# Substitutions in an antibody Fv against a Caudoviricetes minor tail protein

Target, the minor tail protein from Caudoviricetes: MKIVELTPVDDYGDEWVDGHIAFPLDQITAVVTVTVGEKTSTEVYAGATRQRVAEPYDVVLSRIGAQR

Starting Fv, numbered sequentially along each chain: VH: QVQLQQSGPRLVRPSQTLSLTCAISGDSVSNARVVWSWIRQSPSRGLEWLGLTRYKSSWTDDYAVSVKSRITVNPDTSRNQFTLQLNSVTPEDTALYYCARDRLYYVNGSPYFDYWGQGTLVTVSS VL: QSALTQPASVSGSPGQSITISCTGTSSDPNAYRYFSWYQQHPDKAPKVLLYENSKRASGVSSRFSGSKSGNTASLTISGLQAEDQADYHCSSLDSKARWVFGGGTKLTVL

Predicted complex (target, then binder):
């Protein structure tokens, strides 16, 4: 099973200390740029999960592409 | 069970500082998975969020633009509480003040205020 | 005037369904993405009903449901009961991750 590993953030834009999240590639349905205050991050939709991550949009897409 | 118990004066004179305390039981003010806020309510403005404090690797805060120049929210880990200071008050600051907790969600959720204090009615008048 | 607009009042008879709207005034796609709803009885603190637009908080009756379409969140109360008479508030984060509350809606059960 191919996965992509990313860094979770909360809705205030702060990273989860020592947090990691991995998505099965085939469950990702959308990737969206989000900005909270002065922080830009990315929101990943995977199945029923909405997850904000610290990586920029282009980095997320690059990691997804690298797994193909 | 989380409980938020408020205390502080009910009458404050104009130009003085409003100070309120929110004592926490059943949780820690330094819990990195929650955020601690002050919210007030008046007939003319409804519910109005004022500011927050949170602990992650250090303490951070943020405040509503309308009060940012006059407000401080301070945690106190030794007493497991957090306080509101609002400087230079006017009668427009007359309101019912609440402390509240919101939960952080890193996976499959969004924040909301799950516990509220009992409220403290503060009147600002001469 | 709040950036989240609610009707000032709504009313309904026992057994009916009512819907309360909450509309964000900003067109910024990063503002008001997820809504929470609070019930407030007289002389009581608000109590959360819904979060993330439609998810019920623990212990909340399935008579309370929610949705969001565009910039408008909706709270629906089905099978209206006398104890539902209360004030209802919506809330969300703006584009700066600061909380905003709607002006509140007074529900009267006839």
């Amino acid at each position: 099973m191919k996965i992509v590993e990313l860094t979770p953030v909360d809705d205030y834009g702060d990273e989860w200390v020592d947090g990691h999240i991995a998505f099965p590639l085939d469950q990702i349905t959308a990737v969206v740029t989000v900005t909270v205050g002065e922080k830009t991050s990315t929101e990943v939709y995977a199945g029923a999960t909405r997850q904000r991550v610290a990586e920029p949009y282009d980095v997320v897409l690059s990691r997804i592409g690298a797994q193909r | 069970q989380v409980q938020l118990q408020q205390s502080g004066p009910r009458l404050v004179r104009p130009s003085q500082t409003l100070s309120l305390t929110c004592a926490i039981s059943g949780d820690s003010v330094s819990n990195a998975r929650v955020v601690w806020s002050w919210i007030r309510q008046s007939p003319s403005r409804g519910l109005e969020w004022l500011g927050l404090t949170r602990y992650k690797s250090s303490w951070t805060d943020d405040y509503a633009v309308s009060v940012k120049s006059r407000i401080t929210v301070n945690p106190d880990t030794s007493r497991n509480q957090f306080t509101l200071q609002l400087n230079s008050v006017t009668p427009e600051d007359t309101a019912l003040y609440y402390c509240a907790r919101d939960r952080l969600y890193y996976v499959n959720g969004s924040p909301y205020f799950d516990y509220w204090g009992q409220g403290t009615l503060v009147t600002v008048s001469s | 005037q709040s950036a989240l607009t609610q009707p000032a009042s709504v009313s309904g008879s026992p057994g009916q369904s009512i819907t309360i709207s909450c509309t964000g005034t900003s067109s910024d796609p990063n503002a008001y993405r997820y809504f929470s709803w609070y019930q407030q009885h007289p002389d009581k603190a608000p109590k959360v009903l819904l979060y993330e637009n439609s998810k019920r908080a623990s212990g909340v009756s399935s008579r309370f449901s929610g949705s969001k379409s565009g910039n408008t969140a909706s709270l629906t109360i089905s099978g209206l009961q006398a104890e539902d008479q209360a004030d209802y508030h919506c809330s969300s984060l703006d584009s700066k991750a600061r909380w905003v509350f709607g002006g509140g809606t007074k529900l009267t059960v006839l």

All structures and effects described here were computed rather than measured, and may not reflect real binding.

## Trial 1: light L93V

Engineered into the starting design, light L93V was predicted to loosen binding. Valine shortened this CDR-L3 side chain, but neither version could be placed reliably on the target, so no contact explained the result. The starting design remained the reference.

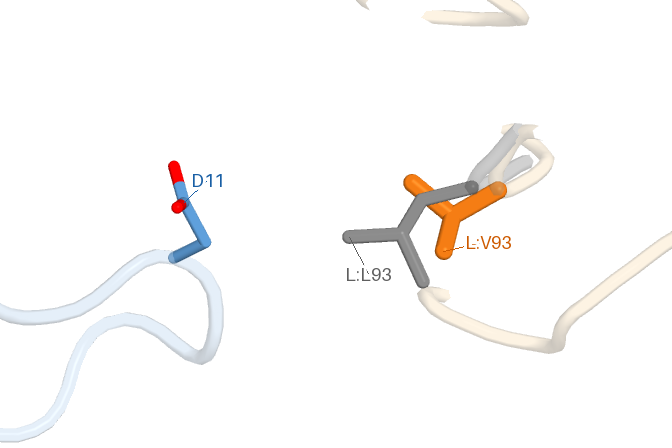
Light L93V near target Asp11, with the old side chain in gray, the new one in orange and the target in blue. The close-ups each come from a single predicted structure, whose polar contacts are dashed; a bond that most other predictions lack is treated as absent in the text.

## Trial 2: heavy Y106K + light W99I

All told, the heavy Y106K + light W99I variant was expected to bind more weakly. Both CDR3 loops lost an aromatic ring, but the binding geometry remained uncertain and the two effects could not be separated.

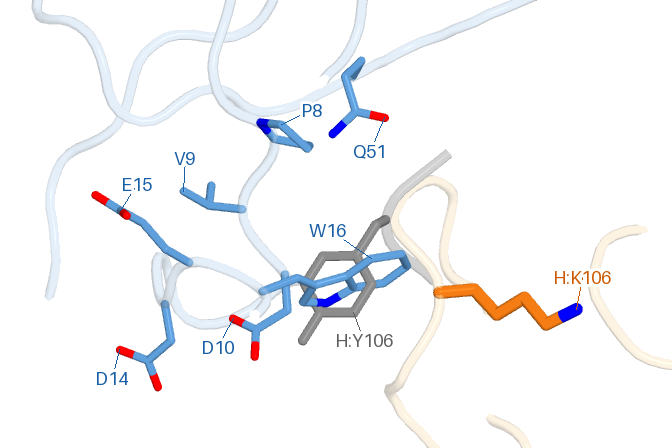
Heavy Y106K with target residues including Pro8, Trp16 and Gln51.

## Trial 3: heavy A32T + Y106L

Our model suggested that heavy A32T + Y106L enhanced recognition of the target. The Fv now adopted a well-defined position. In CDR-H1, Thr32 rested against target Val17. In CDR-H3, Leu106 lay against target Pro8 and Trp16, a nonpolar patch suited to leucine, while its backbone hydrogen-bonded to target Gln51. Neither substitution could be credited alone, and both entered the reference.

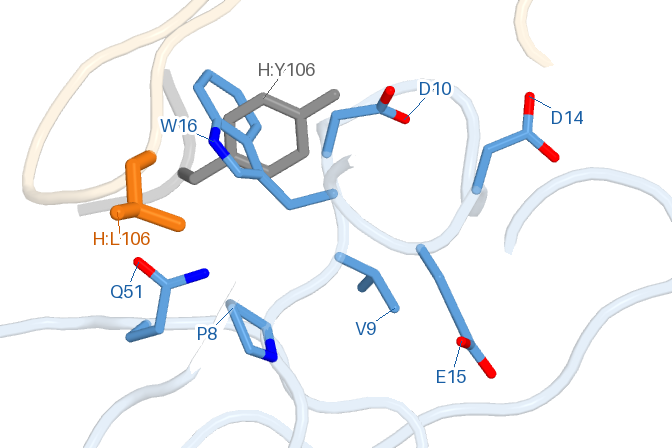
Heavy Y106L with target residues including Pro8, Trp16 and Gln51.

## Trial 4: heavy R33F + light Y34W

Introduced into the reference, heavy R33F + light Y34W loosened predicted binding. Heavy Phe33 still met target Trp16 but lacked arginine's hydrogen bond to the target Val17 backbone. Light Trp34, in CDR-L1, likewise stayed against target Arg50 without tyrosine's hydrogen bond to it, and light Arg33 came close to that like charge. Any of these changes may have contributed, and the pair was dropped.

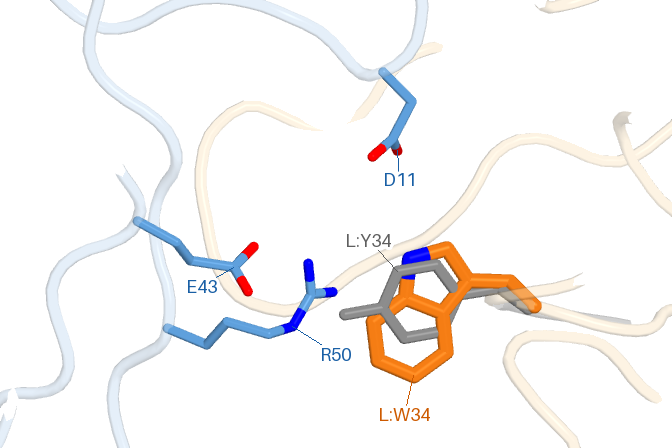
Light Y34W with target Asp11, Glu43 and Arg50.

## Trial 5: heavy L106K

Overall, the heavy L106K variant was computed to bind more weakly. Lysine only grazed target Trp16 and gave up leucine's contacts with Pro8 and Gln51, suggesting that a charge suited this patch poorly. Heavy Val107 took up contact with target Pro8 and Trp16, but light Tyr34 lost its hold on target Arg50. Leucine was retained.

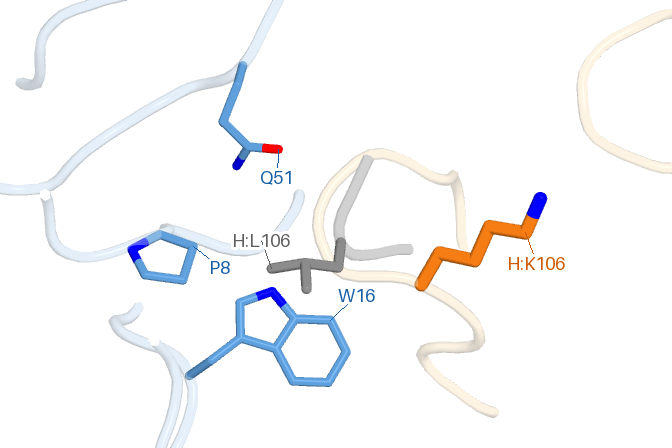
Heavy L106K with target Pro8, Trp16 and Gln51.

## Trial 6: heavy G109S

Modelling indicated that heavy G109S enhanced recognition, and it was carried forward. This CDR-H3 position made little direct contact: glycine brushed target Asp11, and serine brushed Asp11 and Arg50. Elsewhere, light Tyr34 gained a hydrogen bond to target Glu43, heavy Leu106 exchanged its hydrogen bond to target Gln51 for packing, and light Lys96 lost a salt bridge to target Glu38. The benefit may have been indirect, perhaps through a less flexible loop.

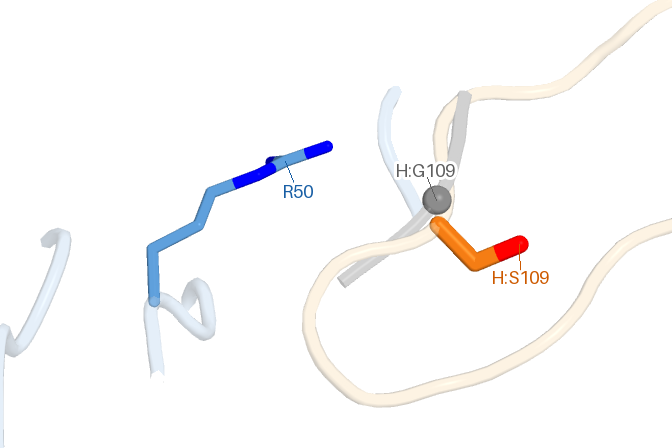
Heavy G109S with target Arg50.

## Trial 7: heavy L52R + S110E

Built into the reference, heavy L52R + S110E was predicted to loosen binding greatly. Heavy Arg52, in CDR-H2, lay against target Tyr12 as leucine had. In CDR-H3, Ser110 had only skimmed target Asp11 and Arg50. Glutamate formed salt bridges with target Arg50 and Arg52 but also approached the acidic Asp11 and Glu43, so repulsion may have offset the attraction. Neither substitution was kept.

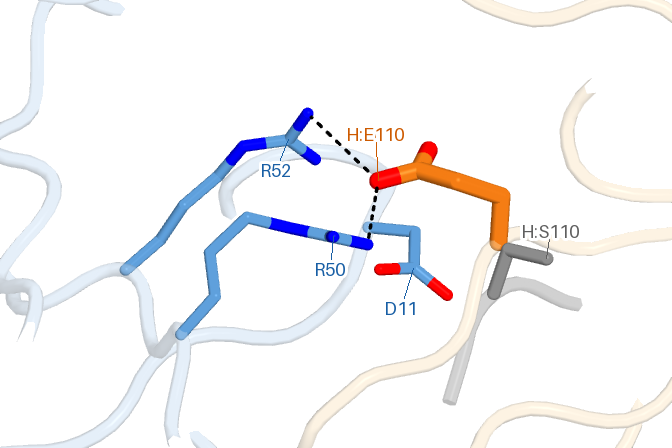
Heavy S110E with target Asp11, Arg50 and Arg52.

## Trial 8: heavy L52R

On balance, the variant with heavy L52R alone was expected to bind more weakly. Contact with target Tyr12 persisted, but a long, charged side chain probably fitted beside the ring less well than leucine. The loss was smaller than in trial 7, implying that S110E had added its own penalty there.

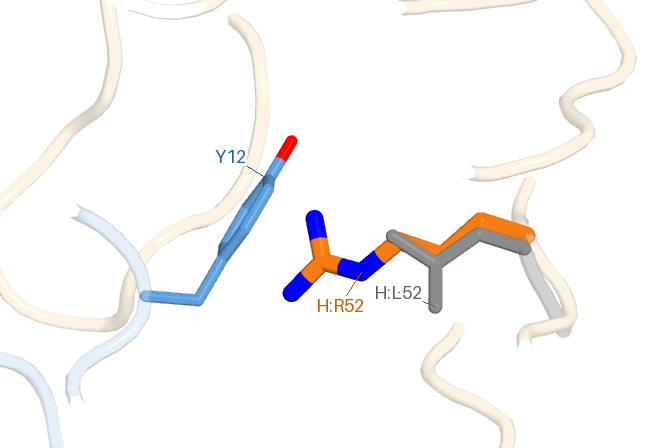
Heavy L52R with target Tyr12.

## Trial 9: light Y34L

Our model suggested that light Y34L hindered recognition. Tyrosine had packed against target Arg50 and hydrogen-bonded to it and to Glu43, whereas leucine scarcely reached Arg50. Heavy Arg33 and Asn108 also lost hydrogen bonds to the target backbone. This charged site appeared to favor tyrosine's combination of ring and hydroxyl.

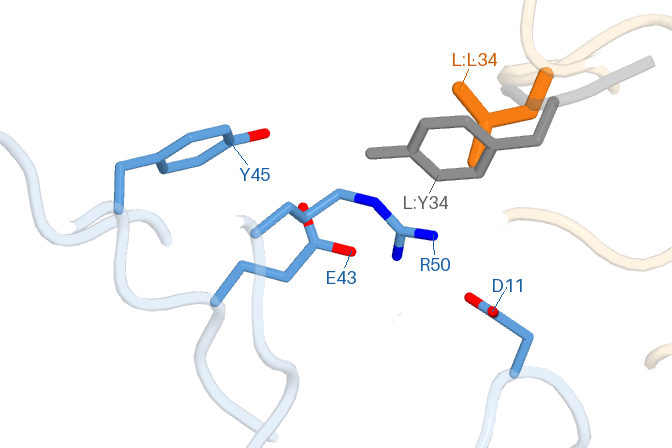
Light Y34L with target Asp11, Glu43, Tyr45 and Arg50.

## Trial 10: light S95I

Placed in the reference, light S95I loosened computed binding. Ser95, in CDR-L3, had formed a backbone-to-backbone hydrogen bond with target Gly37. Isoleucine made only glancing contact with target Thr35, Val36 and Gly37, and light Asn30 lost its packing and backbone hydrogen bond at Thr35. The bulkier, branched side chain probably kept the backbones apart.

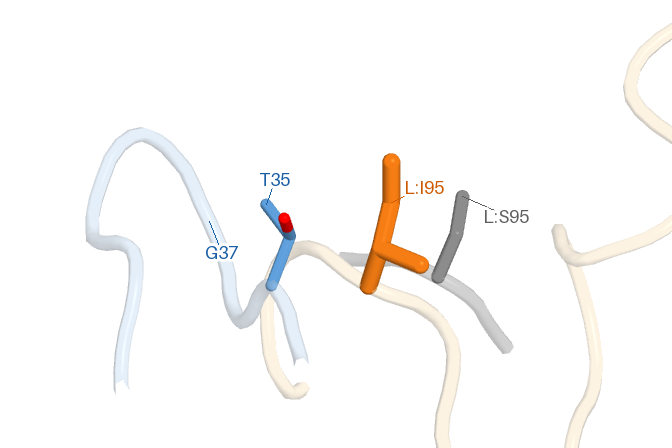
Light S95I with target Thr35 and Gly37.

## Trial 11: heavy L52I

All told, the heavy L52I variant was predicted to bind more weakly. Both isomers packed against target Tyr12, so the contacts did not explain the difference. Together with L52R, the result suggested that leucine's shape mattered as well as its nonpolar character.

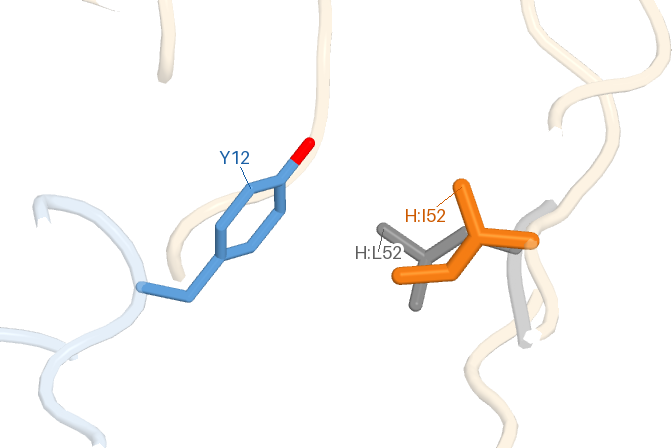
Heavy L52I with target Tyr12.

## Trial 12: heavy R54L + K56F

Modelling indicated that heavy R54L + K56F severely hindered recognition. In the reference CDR-H2, Arg54 formed salt bridges with target Asp10 and Asp14, while Lys56 paired with Asp14 and lay against target Val17. With both charges removed, the Fv could no longer be positioned reliably. The acidic target loop probably needed a basic partner, although the two contributions were not separated.

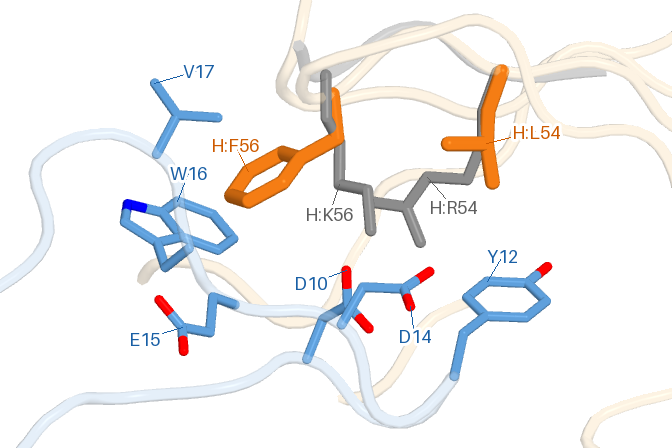
Heavy R54L + K56F laid onto the earlier design's pose, with target residues including Asp10, Asp14 and Val17.

## Trial 13: heavy N108Y + light Y34W

Engineered into the reference, heavy N108Y + light Y34W was expected to loosen binding sharply. Asn108, in CDR-H3, had hydrogen-bonded to the backbone of target Ala48 and Arg50 and rested on Thr49, while light Tyr34 had bonded to target Glu43 and Arg50. The variant had no dependable binding geometry. Larger rings may have disrupted this polar network, but neither substitution was tested alone.

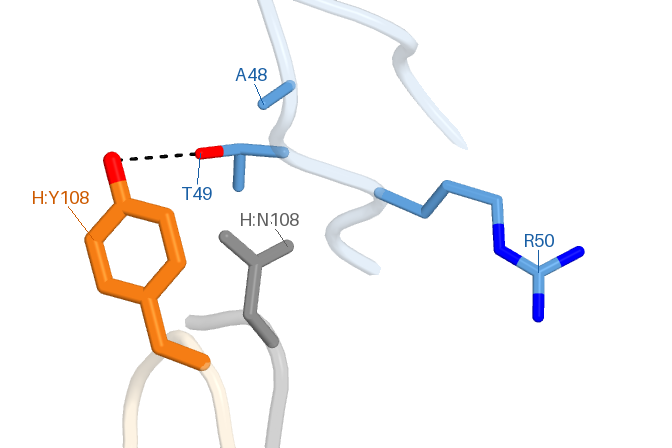
Heavy N108Y with target Ala48, Thr49 and Arg50.

## Trial 14: heavy Y105E

Overall, the heavy Y105E variant was predicted to bind more strongly, and it became the reference. At this CDR-H3 position, tyrosine and glutamate alike only grazed target Trp16, and heavy Arg33 lost its hydrogen bond to the target Val17 backbone. The contacts therefore did not account for the gain.

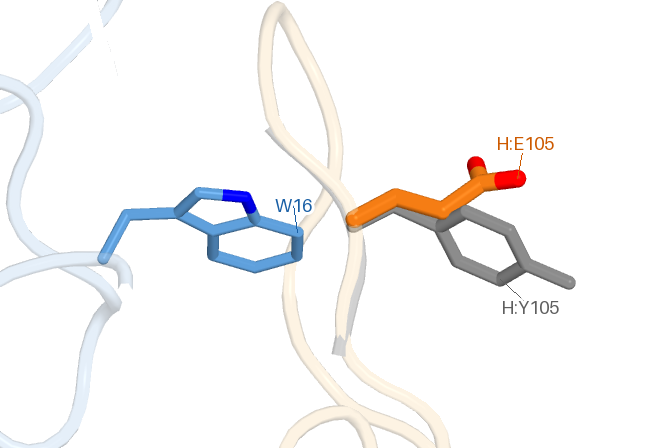
Heavy Y105E with target Trp16.

## Trial 15: heavy K56R + E105A

Our model suggested that heavy K56R + E105A strongly hindered recognition. Lys56 had packed against target Asp14 and Val17 and hydrogen-bonded to the Glu15 backbone. Arginine formed salt bridges with target Asp10 and Asp14 but left Glu15 and Val17, and heavy Arg54 lost its bridge to Asp10. Heavy Ala105, like glutamate, hardly contacted target Trp16. The arginines may have competed for Asp10, although removing the glutamate could also have mattered.

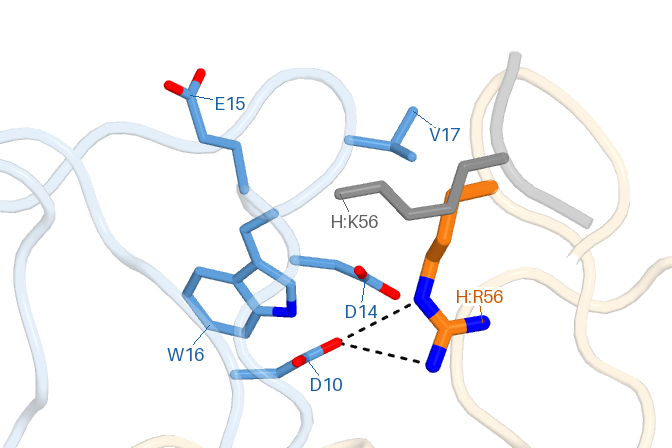
Heavy K56R with target Asp10, Asp14, Glu15, Trp16 and Val17.

## Final design: heavy A32T + Y105E + Y106L + G109S

The trial 14 variant ranked best overall and was predicted to bind far more strongly than the starting design.

Final Fv: VH: QVQLQQSGPRLVRPSQTLSLTCAISGDSVSNTRVVWSWIRQSPSRGLEWLGLTRYKSSWTDDYAVSVKSRITVNPDTSRNQFTLQLNSVTPEDTALYYCARDRLELVNSSPYFDYWGQGTLVTVSS VL: QSALTQPASVSGSPGQSITISCTGTSSDPNAYRYFSWYQQHPDKAPKVLLYENSKRASGVSSRFSGSKSGNTASLTISGLQAEDQADYHCSSLDSKARWVFGGGTKLTVL

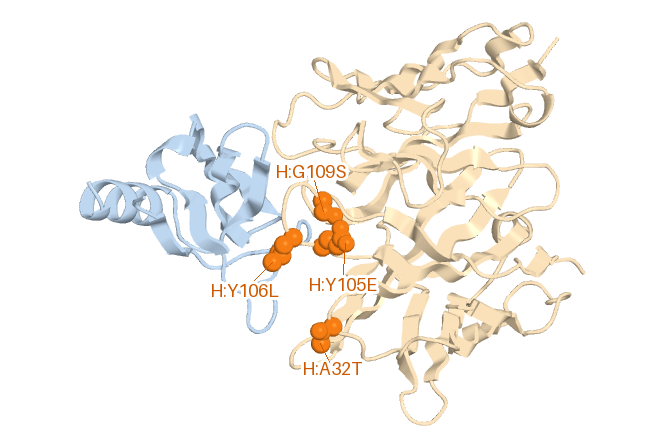
The final complex, with the target in pale blue, the binder in pale orange and side chains that differ from the start as orange spheres.

## What the predictions favored

Along the target loop from Pro8 to Val17, the predictions favored leucine at heavy 106 against Pro8 and Trp16, leucine at heavy 52 against Tyr12, and the basic heavy Arg54 and Lys56 at the Asp10 and Asp14 patch. Heavy Val35, Asp102, Leu104 and Pro111 and light Trp99 also surrounded target Tyr12, though none was varied alone.

Elsewhere they favored hydrogen bonding: heavy Asn108 to the backbone of target Ala48 and Arg50, light Tyr34 to target Glu43 and Tyr45, and light Asn30 and the small Ser95 to target Thr35 and Gly37, respectively. Heavy Glu105 and Ser109 were preferred despite little direct contact.

The predictions disfavored positive charge at heavy 52 or 106, isoleucine at heavy 52 or light 95, and replacement of light Tyr34. On the less direct evidence of paired substitutions, they also argued against an acid at heavy 110, a large ring at heavy 108, and changes to the basic pair in CDR-H2.